The starting design was a 64-residue minibinder, two helices joined by an acidic loop, set against the bacterial endoribonuclease YbeY.

Target: MKLELDINADSRYSFDRKRVRAALEKVLLEQGMKEGKIKISLSVVGERKIKELEKKFFGRDEVTDVLSFPMQEGEVVPEDEDGINLGDIVICYPQAKRQAMQWNKLLDEEIEFLASHGLLHLLGIHHE

Starting design: NISREEREKLERELIKTRKEAEAALRAFLADDDGDEPTEESRRLFEEAVRAREKAAAIKEKLKQ

In silico complex, binder last:
Amino acid sequence: MKLELDINADSRYSFDRKRVRAALEKVLLEQGMKEGKIKISLSVVGERKIKELEKKFFGRDEVTDVLSFPMQEGEVVPEDEDGINLGDIVICYPQAKRQAMQWNKLLDEEIEFLASHGLLHLLGIHHE
Amino acid sequence: NISREEREKLERELIKTRKEAEAALRAFLADDDGDEPTEESRRLFEEAVRAREKAAAIKEKLKQ
Repeated sequence: MKLELDINADSRYSFDRKRVRAALEKVLLEQGMKEGKIKISLSVVGERKIKELEKKFFGRDEVTDVLSFPMQEGEVVPEDEDGINLGDIVICYPQAKRQAMQWNKLLDEEIEFLASHGLLHLLGIHHE
Repeated sequence: NISREEREKLERELIKTRKEAEAALRAFLADDDGDEPTEESRRLFEEAVRAREKAAAIKEKLKQ
């Protein structure tokens, strides 16, 4: 299994990208995705963008910590020869920072948790 | 109910439209992330909304 992880984040949003990659690979293996190329896009943004997305696409007018935009929904036909594009995970950096402080965690621990949670949502798995 | 041929056509269109919607979403996400939206940020957001709504409409037809 090969993970193609595309991370888009403003330089203001500093975090350990290697930890995030490792956490996502662990989830993929645990979910039985052992073969082929898997593509995931991860964006780390501020409160404005995630609030706009949440309000428009999920109908909630509040800041959230993570959103998922899956490319695979039921009848989806994957990109066979170039691997599987699972979709996009969007993390709110300021909200992750507040949650890390609230729960006495390192910011990197919270971001890897949110990324992993977002990936489970892309896979259609609800572990709450 | 829709025919098998029509279903296959809609499925191909759905895949294409979802790729377009993801590209539009990523363009919005990559744009300036300031506290105030710019005109370009609004344009990119509207493109992302339009593309996603188009995909949703195709998906709704596939439920028949």

The first helix laid L25 on target F69 and L29 on target S43 and V90. The loop ran past target R12, R48 and K49, and the second helix rested F45 and V49 against the target helix bearing L53, K56 and F57. All structures and outcomes here were computed, and none was tested by experiment. Swaps always refer to binder residues.

## Variant 1

R26Y/D33E/V49N was called much worse for predicted binding. Binder D33 had paired with target R12 and hydrogen-bonded to Y13 and the G46 backbone. Glutamate, one carbon longer, traded that network for a salt bridge to target R48. The new tyrosine lost the bridge to target D6, and the asparagine no longer packed on target F57.

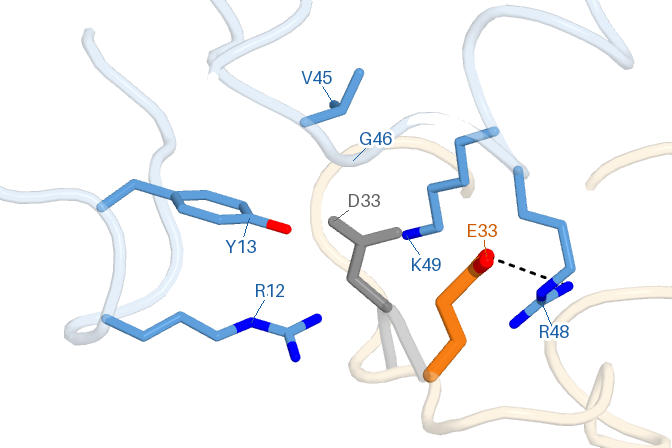
D33E near target R12, Y13 and R48, with the old side chain gray, the new one orange and target residues blue. Dashes in these pictures mark polar contacts in a single prediction; the description keeps to bonds found in a majority of the models.

## Variant 2

Computed for L25E/A30G/D33N: far weaker binding, with no reliable placement on the target. New contacts could not be read, but plausibly a glutamate was ill suited to the leucine's place beside target F69 and acidic D88. The loop also lost the charge that had paired with target R12.

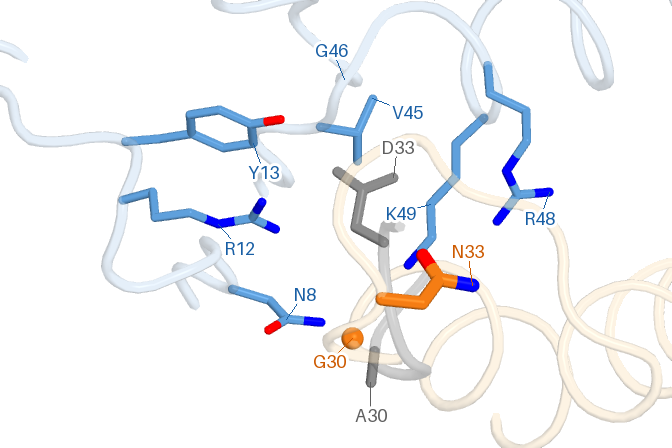
D33N and A30G with target N8, R12 and K49.

## Variant 3

With A30E/P37L/K59H, predicted binding fell well below that of the starting design. The glutamate brought negative charge close to target D6, and histidine gave up the salt bridge to target E73. Leucine touched more of the target than proline had, but binder D32 and S41 lost their hydrogen bonds to target R48.

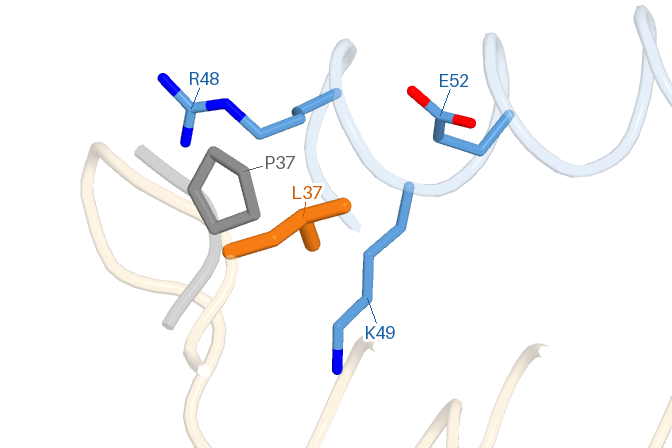
P37L with target R48, K49 and E52.

## Variant 4

Introduced into this binder, E22F/R26K/E53K was a predicted setback. Phenylalanine packed on target M71 and G87 but could not keep the hydrogen bond to N85. Binder K26 preserved the bridge to target D6, whereas the charge reversal at binder position 53 ended the pairing with target K56.

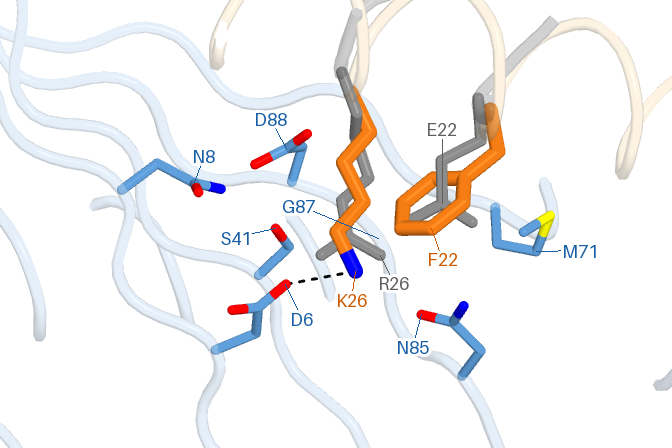
E22F and R26K with target D6, M71 and N85.

## Variant 5

Modelled engagement of the target by K19Q/D33Y/D35V/P37Q waned sharply. Tyrosine still packed on target V45 and K49 but made none of the aspartate's polar contacts, and binder L29 and D31 lost backbone hydrogen bonds to target K49. Packing alone seemed a poor substitute for the loop's polar network.

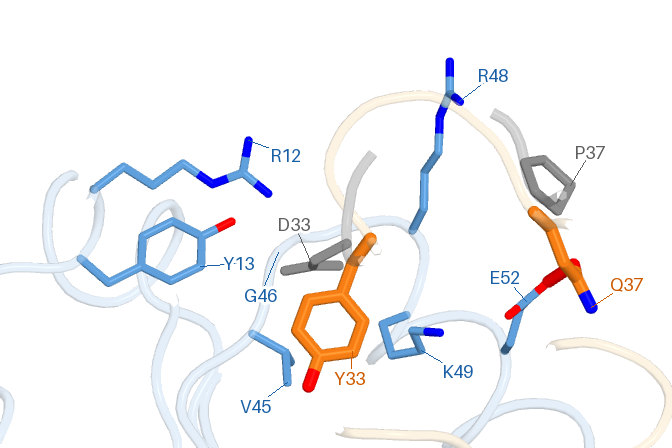
D33Y and P37Q with target R12, V45, R48 and K49.

## Variant 6

For L29V/D33A/D35P the prediction was much worse, and the model found no dependable binding arrangement. Valine may have been too short to reach target S43 and V90, alanine had no carboxylate for target R12, and proline may have constrained the loop.

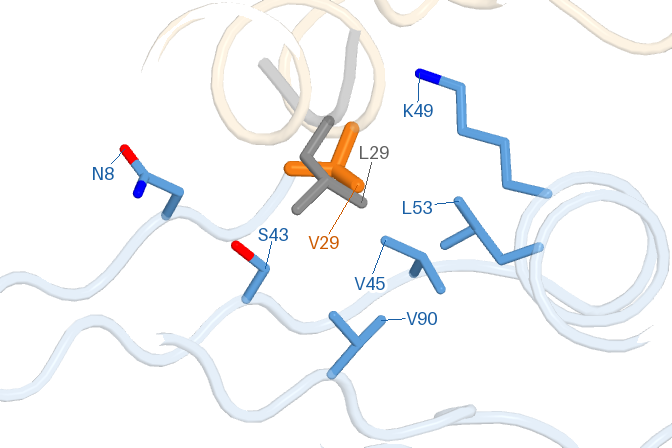
L29V with target N8, S43 and V90.

## Variant 7

The calculation for K19A/F28W/K59I gave weaker binding. Tryptophan kept the phenylalanine's contacts with target K49 and L53 and added packing on E52. However, isoleucine lost the salt bridge to target E73, and binder L25 came off target D88, losses that may have outweighed the larger ring.

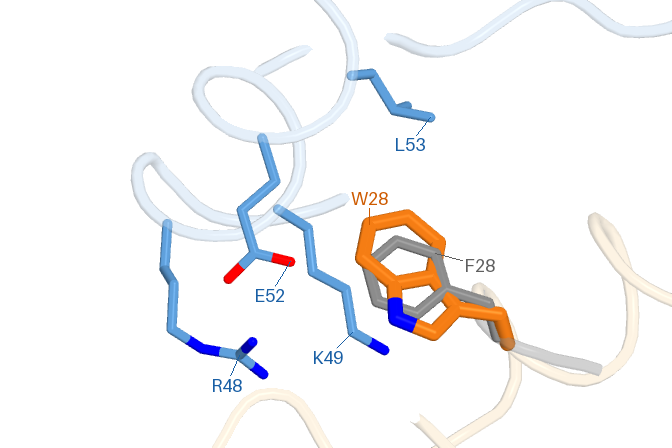
F28W with target K49, E52 and L53.

## Variant 8

I15A/E22Q/R52K left predicted binding about level with the starting design. Glutamine replaced a like-charge encounter with target D88 by a hydrogen bond. Against that, lysine kept target F57 but lost F69, and binder R26 lost its bridge to target D6. Gains and losses perhaps cancelled, and the swaps were not kept.

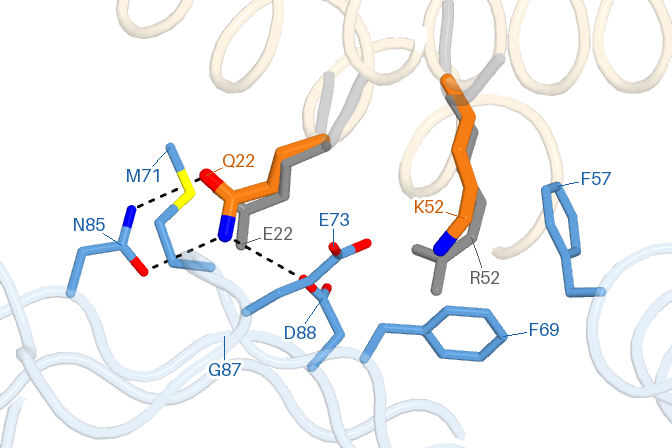
E22Q and R52K with target F57, F69 and D88.

## Variant 9

K9R/E22Q/F28Y/A30R was a predicted improvement and became the best design so far. Glutamine again hydrogen-bonded to target N85 and D88. Tyrosine kept the ring's packing and added a hydrogen bond to target E52, while binder R30 took over the bridge to target D6 from binder R26. Binder R9 made no stable contact. Better pairing with the target's acids probably helped, though no swap was tested alone.

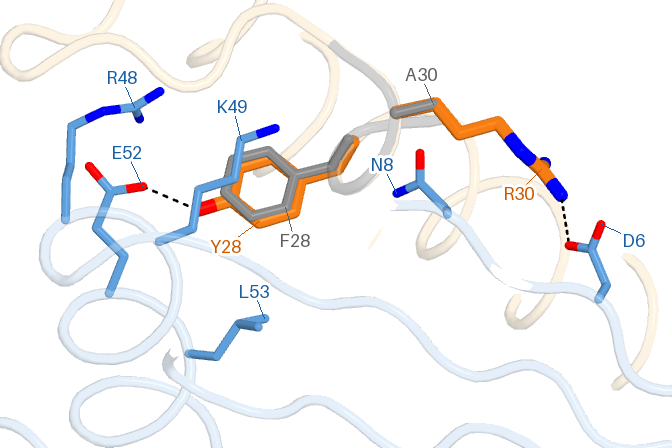
F28Y and A30R with target D6, N8 and E52.

## Variant 10

With D32L/P37E/F45H, modelled engagement dropped far below that of variant 9. Binder position 32 lost its backbone hydrogen bonds to target R48 and K49, and the new glutamate sat near the like charge of target E52. Histidine, smaller and more polar than phenylalanine, no longer packed on target L53.

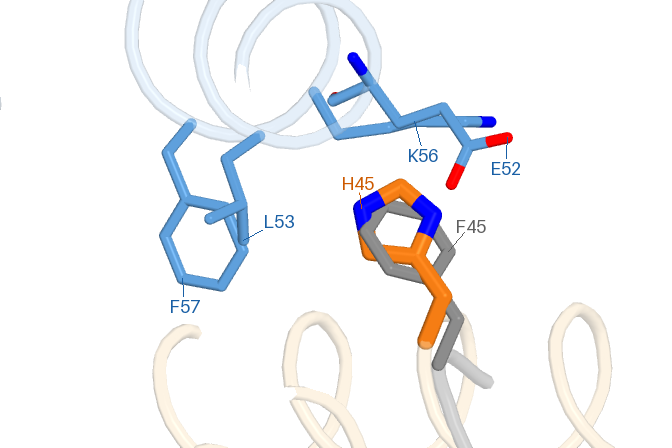
F45H with target E52, L53 and K56.

## Variant 11

R18N/R30A/D33N/E53R was called worse for predicted binding. The first three swaps removed salt bridges to target E75, D6 and R12, respectively, and the fourth set a positive charge beside target K56. Although similar in shape to aspartate, binder N33 also lost the hydrogen bonds to target Y13 and G46.

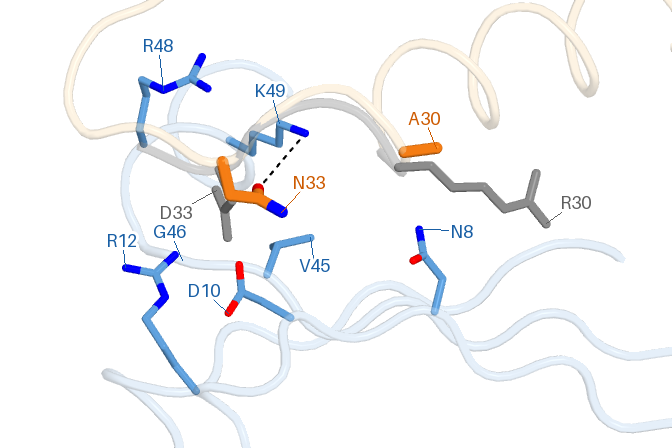
D33N and R30A with target N8, R12 and K49.

## Variant 12

Computed for Q22I/R26L/V49E/R52I: much weaker binding. Binder Q22 had hydrogen-bonded to target N85 and D88, and binder R26 had by then paired with D88. Their hydrophobic replacements could do neither, which probably left that acid poorly satisfied. The glutamate gained a bridge to target K56 but lost contact with F57.

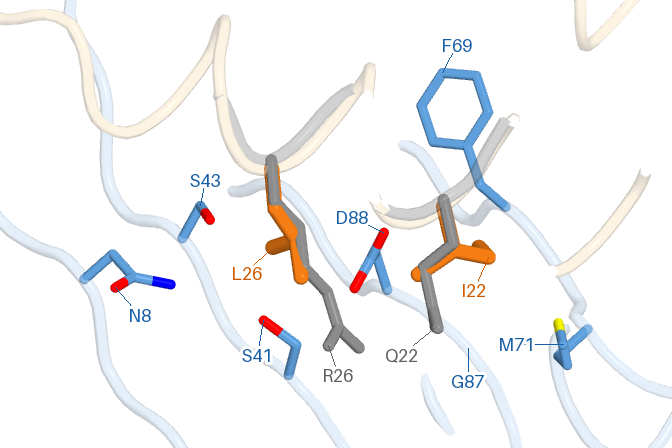
Q22I and R26L with target M71 and D88.

## Variant 13

R26H/P37A/R52K improved predicted binding over variant 9 and was carried forward as the best design so far. Histidine, which can donate and accept hydrogen bonds, exchanged the salt bridge for bonds to both target S41 and D88. Alanine still packed on target R48. Lysine stayed on target F57 and gained a bridge to E73, one not seen in variant 8, so its value may have depended on its neighbours.

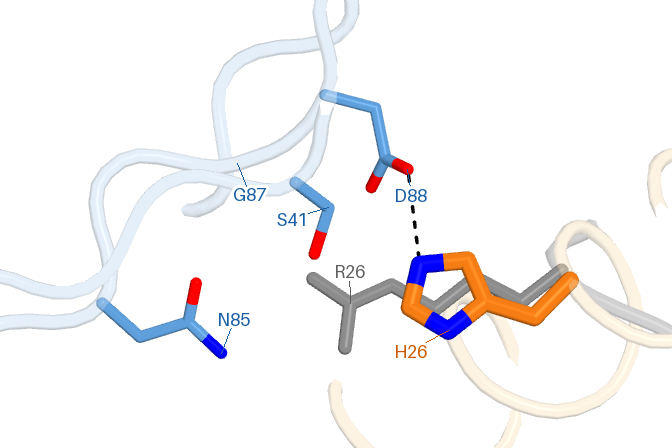
R26H with target S41 and D88.

## Variant 14

Introduced into variant 13, L14H/R18N/L25W/K59Y was a large predicted setback. Both binder R18 and K59 had formed salt bridges with target E75, and both bridges disappeared. Tryptophan reached further, to target L53 and F57, but binder L29 lost backbone hydrogen bonds to target N8 and K49, suggesting that the bulk displaced the helix.

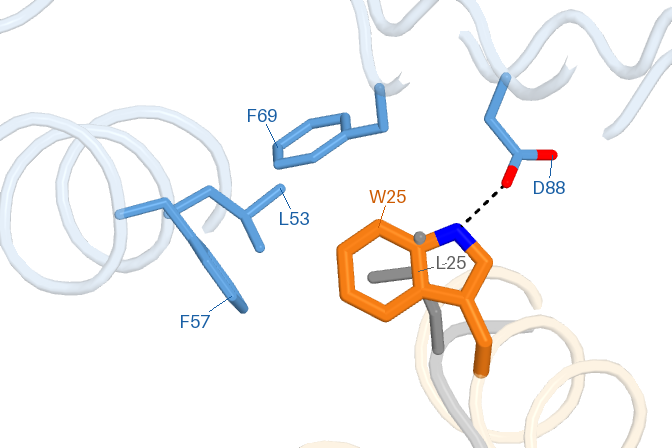
L25W with target L53, F57, F69 and D88.

## Variant 15

Predicted engagement by Y28H/D31N/A37L/S41T waned greatly. Histidine lost the tyrosine's packing on target K49 and L53 and its hydrogen bond to E52. Asparagine kept its backbone bond to target K49, but the leucine and threonine both lost hold of target R48. Binder D33 also let go of target Y13, as though the loop had shifted.

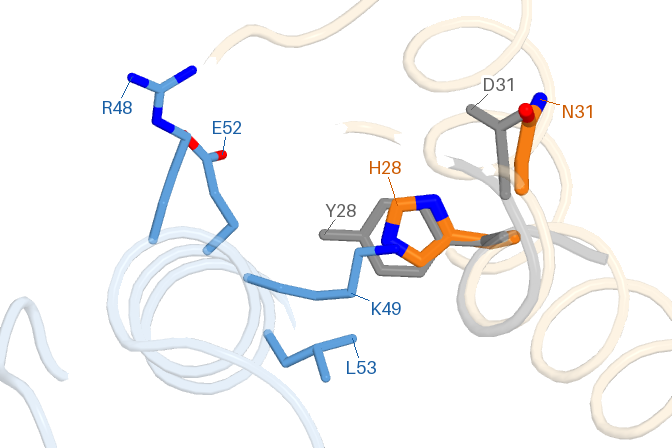
Y28H and D31N with target K49, E52 and L53.

## Variant 16

For L14I/D32F/A37G/S41G, the predicted result was worse. Phenylalanine left target R48 and K49 to pack on N8, A9 and D10, and binder D33 lost hydrogen bonds to target R12 and Y13. The glycines gave up most of their predecessors' contact with target R48 and may have loosened the loop.

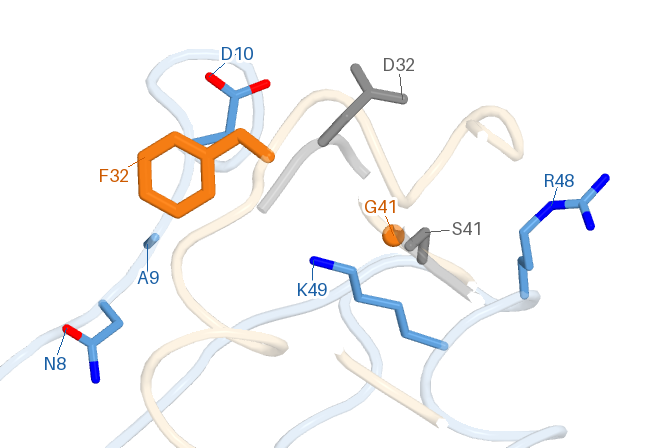
D32F and S41G with target N8, D10, R48 and K49.

## What the target asked of a binder

Variant 13 was the best overall, with a confidently modelled interface and predicted binding far better than at the start. It carried K9R/E22Q/R26H/F28Y/A30R/P37A/R52K.

Final design: NISREERERLERELIKTRKEAQAALHAYLRDDDGDEATEESRRLFEEAVRAKEKAAAIKEKLKQ

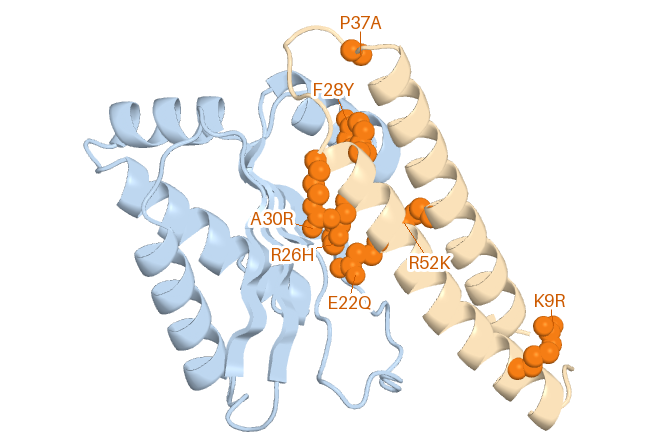
The whole final complex, with the target pale blue, the binder pale orange and side chains that differ from the start as orange spheres.

Because swaps came in groups, the lessons for single positions remained inferences. The predictions favored a hydrophobic center of binder L25, L29, F45 and V49, set against target F69, V90, L53 and F57, with binder Y28 adding both a ring and a hydrogen bond. Around it, they favored polar partners for the target's acids: binder Q22 and H26 for D88, R30 for D6, K52 for E73, and R18 and K59 for E75.

The target's basic side suited an acidic loop, with backbone bonds to R48 and K49 and a hydrogen bond from binder S41 to R48. Aspartate seemed especially suited to binder position 33, beside target R12, Y13 and G46, since every variant that replaced it fared worse. The predictions argued against like charges near target D6, E52 or K56, against replacing the partners of target D88 with hydrophobic residues, and against adding bulk at the expense of existing hydrogen bonds.